User: The target is the alkaline shock family protein YloU from Actinomycetes.

Target sequence: MSTIDQRHAPVNTEPMRQAFAHEAVVAMEADGDIRALGAAITVALCGHWEHDPPCPLAPHHTAAERFGAKIRLRVLFATDPAAEADVRGRIEGALARTGLNGPDGVTTRWQVHSARPSPVREDEAEHAERLVQA

Starting nanobody, numbered sequentially along the chain: QVQLQESGGGLVQAGGSLRLSCAASGSSISDNMVTWYRQAPGKQREWVATMFFGVVVKYASSVEGRFTLSRDNAKNTVYLQMNSLKPEDTAVYYCNLRDDVAGYWGQGTQVTVSS

Backbone model:
């Protein structure tokens, strides 16, 4: 006799997304559009889907700040912990490319100097939670 | 509140051209992915083209070479120039804007290509 049916309890189906960060330093020409770096990363994480571009692998946000010829990047992303290494590899692969062609026919070029994992900072925690829930 | 307004659809003869517009308010096209989809009666919605942060564009193979994405950041508007139109391009065209957590849809604009 089953007095409580397991079919009515919440099902623990899969690991939830967790938040991670990756940081990089990139050299870019003074007139280069720093949004090209975020675009390259987003294409690498989401552009494999030629349909509906949510980023099911890793909702993410790329913050870029220019200091002269150098750009500091922080990529905040949410993914299944089992996929963390894959996502970091895609980010580093996107940055290892030397540039992107834009819709104006303008090519933006860069050179990565460093890239590494970083902890999510306290001031990123609210945004990280939004990405986890995306 | 993010809102999208598509315009520029209509009736055109095969071989003709149209330019669709997607005007956004409440969020910047340069901070987001902006995508055109289309849906013909009885068919699944089909990806047409995406602009990433105003910087990179990708096209479906069925439209590459005939359709061109462009933007005007001051007007916060993305354009889809459609040339060499074919009857199979007949559909409702939808604009989608997606930030890092959510997506937003326009109402769609009808494109009809007659033979």

Every structure and outcome here is predicted, and none comes from a measurement.

What does T35A+D100N do in the first round?

Model: It gives a large predicted loss, so the starting design stays. Binder D100 lies against target H61 and L131 and hydrogen-bonds to H127, whereas N100 trades all that for a hydrogen bond to the target's H60 backbone. Binder V101 also loses target R130 and A134. Binder position 35 has no stable contact either way, but T35A could still contribute indirectly.

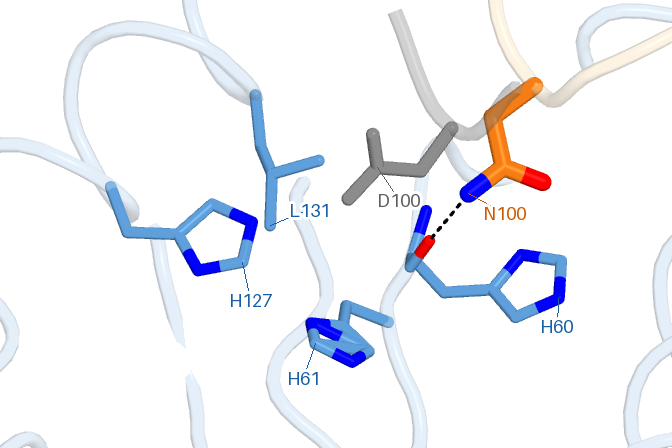
D100N, with the old side chain in gray, the new one in orange and target H60, H61, H127 and L131 in blue. Throughout, dashed lines are the polar contacts of just the one model drawn; a bond that most other predictions lack is treated as absent in the text.

User: What about V55E+K58H?

Model: This pair is predicted to bind much worse and is dropped. In CDR2, binder V55 rests on target D33, R35 and A36, and binder K58 on target V43. The mutant cannot be placed reliably, so repulsion between the new glutamate and target D33 is only a possible explanation.

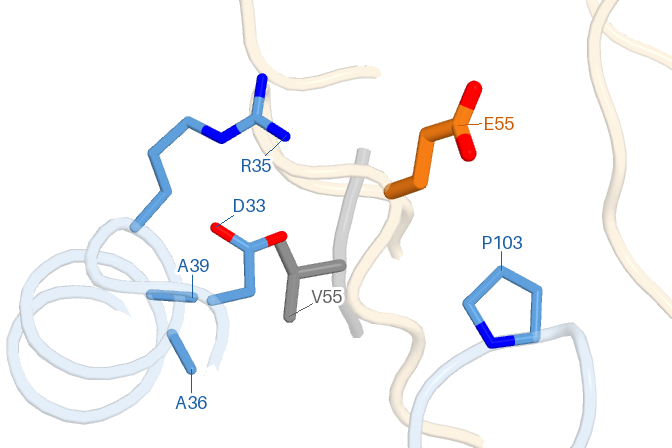
V55E with target D33, R35, A36, A39 and P103.

User: And F53W+V55N?

Model: It is expected to be a far weaker binder than the start. Binder W53 keeps the phenylalanine's contacts with target G38, A39 and T42 and adds R35. Binder N55, however, leaves target D33, R35 and A36 for P103. Vacating that patch may be costly, though the two effects cannot be separated. Neither mutation is kept.

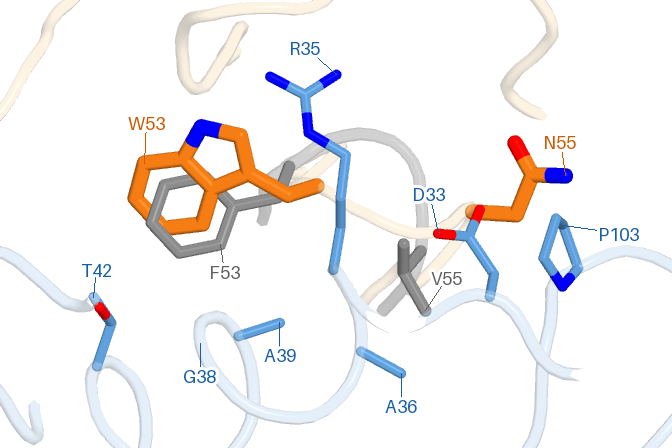
F53W+V55N with target D33, R35, A36, G38, A39, T42 and P103.

User: How does S30L+V57A fare?

Model: It is predicted to bind better and becomes the best design so far. In CDR1, binder S30 has a backbone hydrogen bond with target R35, while L30 packs against that residue, plausibly using the arginine's nonpolar stretch. The smaller binder A57 only grazes target P103, where valine sat closely. Binder F53 gains packing and a backbone hydrogen bond with target R35, and binder R98 forms a salt bridge with target D52. Either mutation could be responsible.

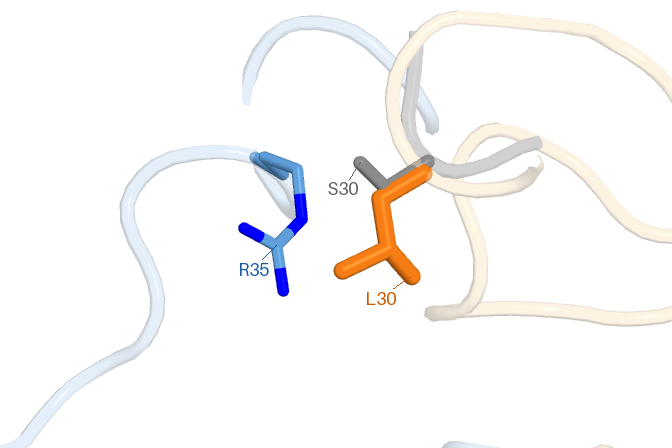
S30L with target R35.

User: What happens with F52S+V101W on that background?

Model: The result is a large predicted loss, and both are discarded. Binder F52 covers target A39, T42, V43 and W49, while binder V101 in CDR3 meets target R130. No dependable binding arrangement emerges for the mutant. Serine is probably too small and polar for the phenylalanine's patch, and the bulky tryptophan may add trouble.

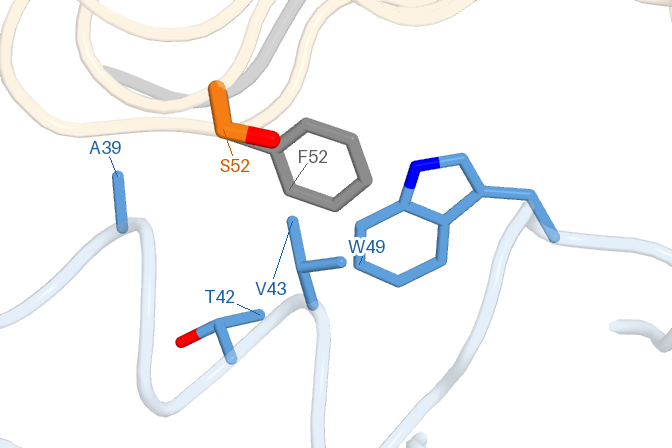
F52S with target A39, T42, V43 and W49.

User: What if the pair is F52S+V55W?

Model: This too is predicted to weaken binding greatly and is set aside. It replaces the binder's F52 ring and the valine lying on target D33 and R35, and the new contacts are too uncertain to read. F52S is the shared suspect, although neither round tests it alone.

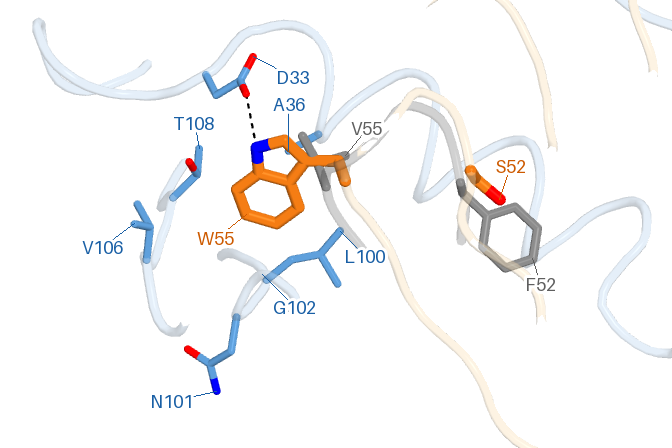
F52S+V55W with target D33, A36, L100, N101 and G102.

User: How about G54A+V56S?

Model: It is predicted to bind worse, so the best design so far stands. Binder G54 brushes target P103, and A54 has no lasting contact. Binder S56 still touches target L100, as valine does. The contacts explain little here, though a small polar serine may be a poorer partner for leucine.

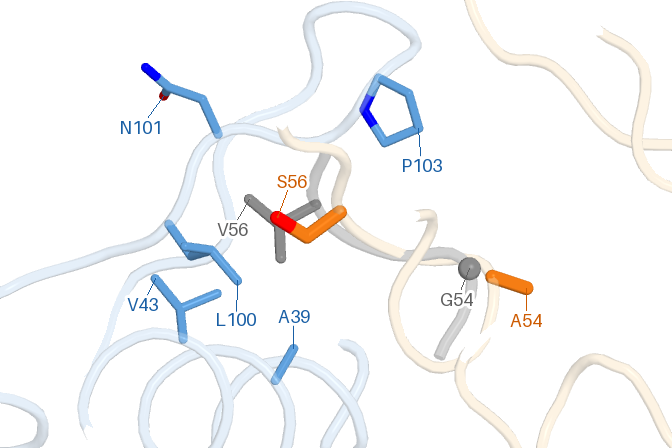
G54A+V56S with target A39, V43, L100, N101 and P103.

User: What does F52M+F53W do?

Model: A large predicted loss rules it out. Binder M52 retains target T42, V43 and W49 but gives up A39. Binder W53 adds target T42 yet loses the backbone hydrogen bond to R35, and the salt bridge from binder R98 to target D52 disappears. Tryptophan may be too bulky against this helix, but its effect is not isolated.

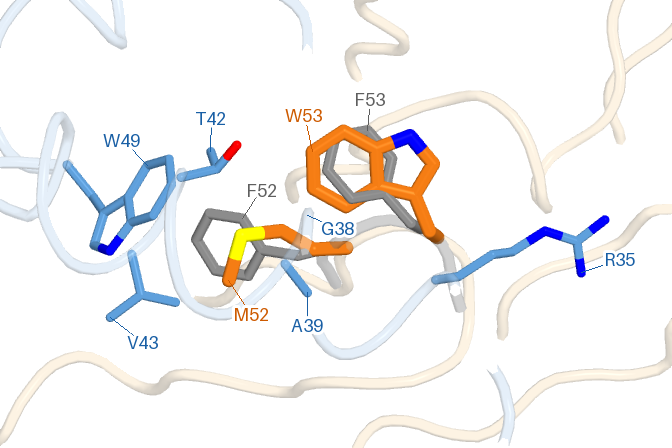
F52M+F53W with target R35, G38, A39, T42, V43 and W49.

User: And V56H+A102N?

Model: This brings a predicted gain, and both mutations are carried forward. Binder H56 keeps the valine's contact with target L100 and adds a hydrogen bond to the N101 backbone, which a valine side chain cannot make. Binder R45 gains a salt bridge with target D52, while binder F53 loses its backbone hydrogen bond. Binder position 102 has no stable contact before or after, so histidine is the likelier cause, though unproven.

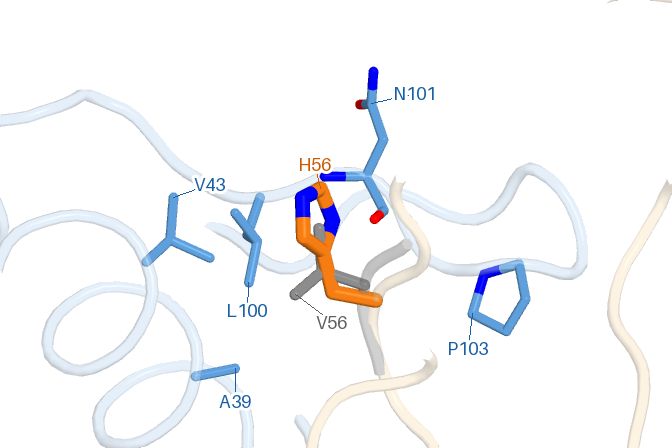
V56H with target A39, V43, L100, N101 and P103.

User: What comes of adding F52I+K58E?

Model: The pair is predicted to strengthen binding and joins the best design so far. Binder I52 holds target A39 and W49 but releases T42 and V43. Binder K58 has no steady partner at this stage, whereas E58 lies on target V43 and hydrogen-bonds to W49. Binder Y37 also gains a hydrogen bond to that tryptophan's backbone, and binder T50 packs against it. Fuller engagement of target W49 may outweigh losing the phenylalanine ring.

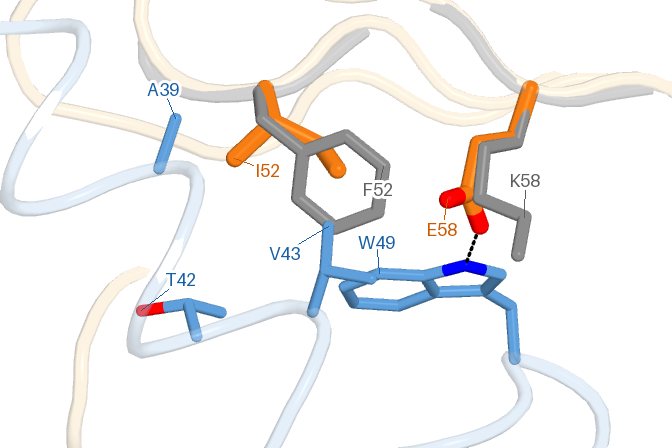
F52I+K58E with target A39, T42, V43 and W49.

User: How does L30Y+H56I compare with that?

Model: It is expected to be a much weaker binder and is not kept. Binder Y30 still meets target R35. Binder I56 touches target A39 and L100 but lacks the histidine's hydrogen bond to the N101 backbone. Extra nonpolar contact apparently fails to replace that bond, although the larger tyrosine may also cost something.

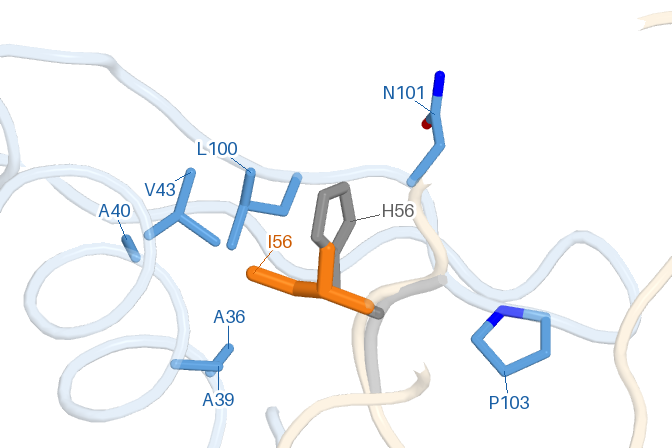
H56I with target A39, V43, L100, N101 and P103.

User: What about H56V+D100F?

Model: It is predicted to bind worse, and both are dropped. Returning to binder V56 likewise removes the bond to target N101. Binder F100 abandons target H61, H127 and L131 for T42, C46, P54, C55, P59 and H60. The ring finds a broad new surface, but this seems not to repay the hydrogen bonds lost at both positions.

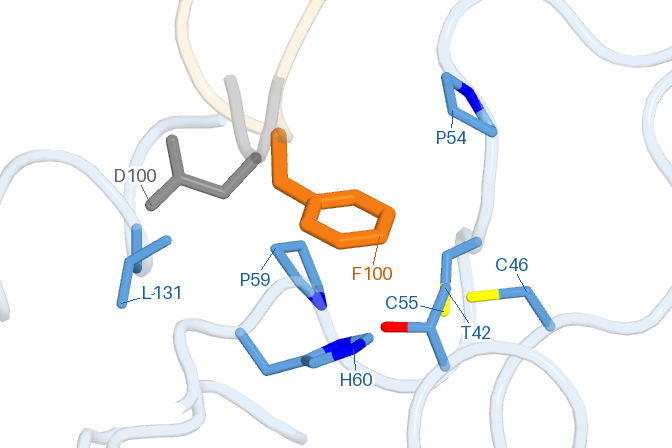
D100F with target T42, C46, P54, C55, P59, H60 and L131.

User: And T50D+F53L?

Model: That is a large predicted loss, leaving the best design so far unchanged. Binder L53 touches target R35, G38 and A39 just as phenylalanine does. Binder D50 loses the threonine's contact with target W49, and binder M33 and I52 lose that residue too. A charge here may disrupt the packing around the tryptophan, though F53L could share the blame.

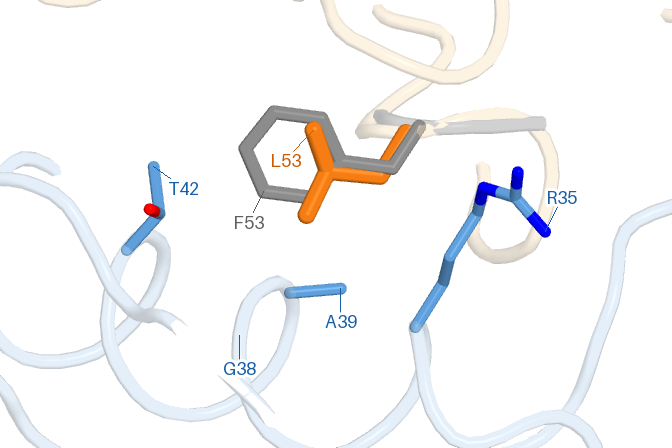
F53L with target R35, G38, A39 and T42.

User: What does L30M+N102R change?

Model: Predicted binding is about the same, and neither is adopted. Binder M30 lies on target R35 as leucine does, consistent with their similar nonpolar character. Binder position 102 only skims target P53, whether it is asparagine or arginine.

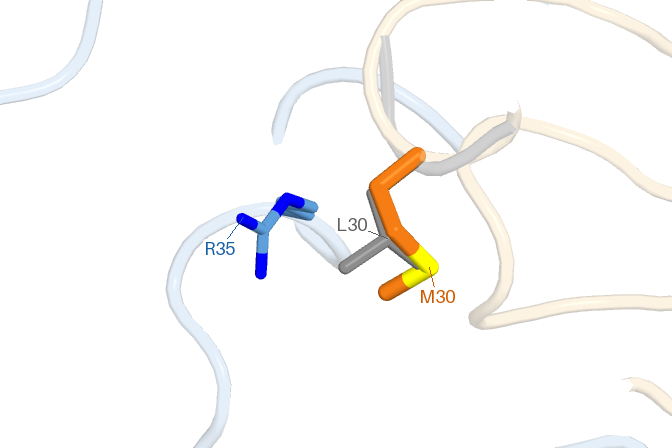
L30M with target R35.

User: How does V55N+H56D turn out?

Model: It is predicted to weaken binding sharply and is rejected. Binder N55 leaves target D33 and R35 and hardly reaches G102 and P103. Binder D56 loses both the packing on target L100 and the hydrogen bond to N101. These short polar side chains seem unable to hold this part of CDR2 against the target.

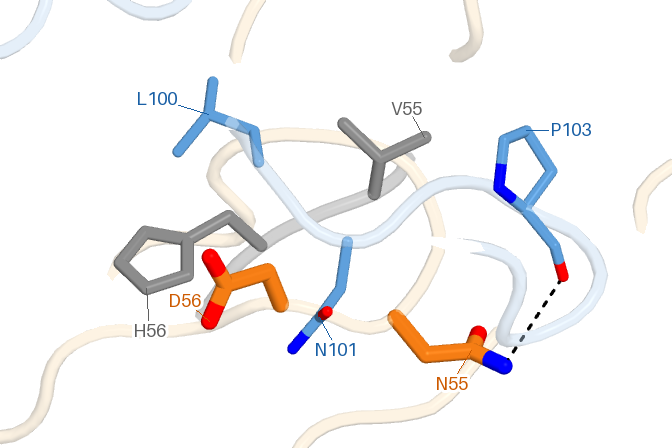
V55N+H56D, with the old binder laid onto the new pose, and target L100, N101 and P103.

User: What about T50V+V55Q?

Model: It is expected to bind about equally well, so binder T50 and V55 stay. Binder V50, similar in shape to threonine, preserves the contact with target W49. Binder Q55 remains on target D33 and R35, adds A36 and hydrogen-bonds to D33, perhaps because it reaches farther than asparagine. Possibly offsetting this, binder F53 loses target R35 and binder E58 loses target V43.

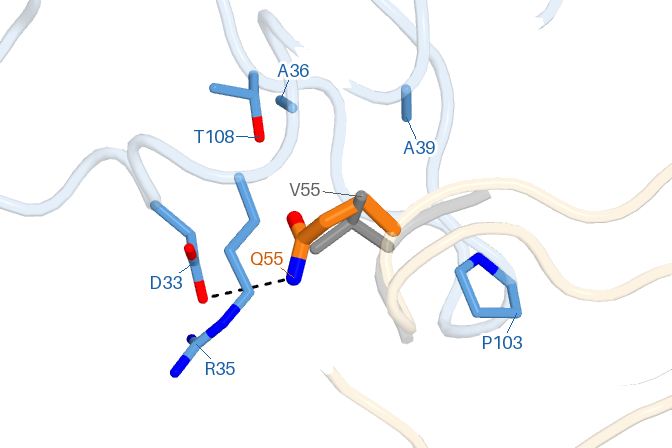
V55Q with target D33, R35, A36 and A39.

User: And L30Q+D100E?

Model: There is no clear predicted change, and the pair is not carried forward. Binder Q30 still lies along target R35. Binder E100 keeps the aspartate's charge and its contacts with target H61, H127 and L131, and adds a hydrogen bond to H61. Either acid appears to suit this site.

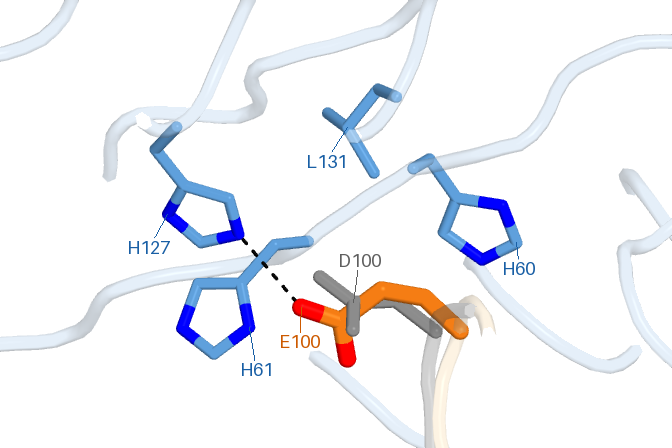
D100E with target H60, H61, H127 and L131.

User: Which design is best overall?

Model: The one carrying S30L+F52I+V56H+V57A+K58E+A102N, which is predicted to bind far better than the start and has a confidently modelled interface.

Its sequence is: QVQLQESGGGLVQAGGSLRLSCAASGSSILDNMVTWYRQAPGKQREWVATMIFGVHAEYASSVEGRFTLSRDNAKNTVYLQMNSLKPEDTAVYYCNLRDDVNGYWGQGTQVTVSS

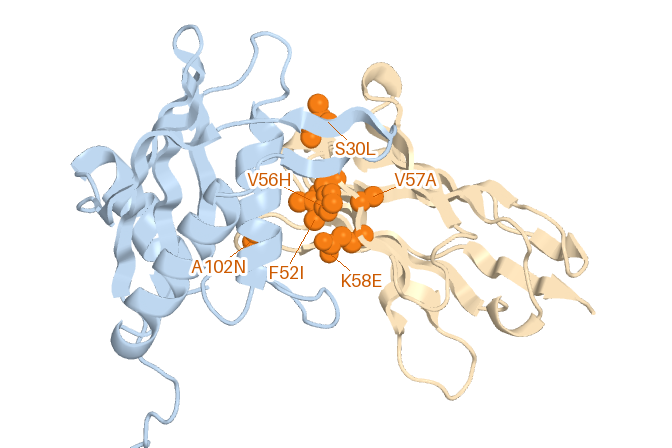
The whole final complex, with the target in pale blue, the binder in pale orange and side chains that differ from the start as orange spheres.

User: What does this target want from a binder?

Model: The predictions favor close packing along the target helix from R35 to V43 and around target W49, supported by well-placed hydrogen bonds. Because the mutations come in pairs, preferences at single positions are inferences.

On the binder, CDR2 carries much of the interface. The favored set is I52 and F53 against the helix, E58 hydrogen-bonding to target W49, and threonine or valine at position 50 beside that tryptophan. Binder position 55 accepts valine or glutamine against target D33 and R35. Binder position 56 does best with histidine, which both touches target L100 and bonds to the N101 backbone.

Outside CDR2, binder position 30 suits leucine, methionine or glutamine along target R35, and binder position 100 favors an acid facing target H61 and H127. The binder's framework contributes too, with Y37 and W47 at target W49, and R45 at target D52.

The predictions argue against binder designs with tyrosine at 30, aspartate at 50, serine at 52, replacements for F53 or H56, asparagine, glutamate or tryptophan at 55, or no acid at 100. They favor keeping the hydrogen bonds to target W49, N101 and H127 over simply covering more surface.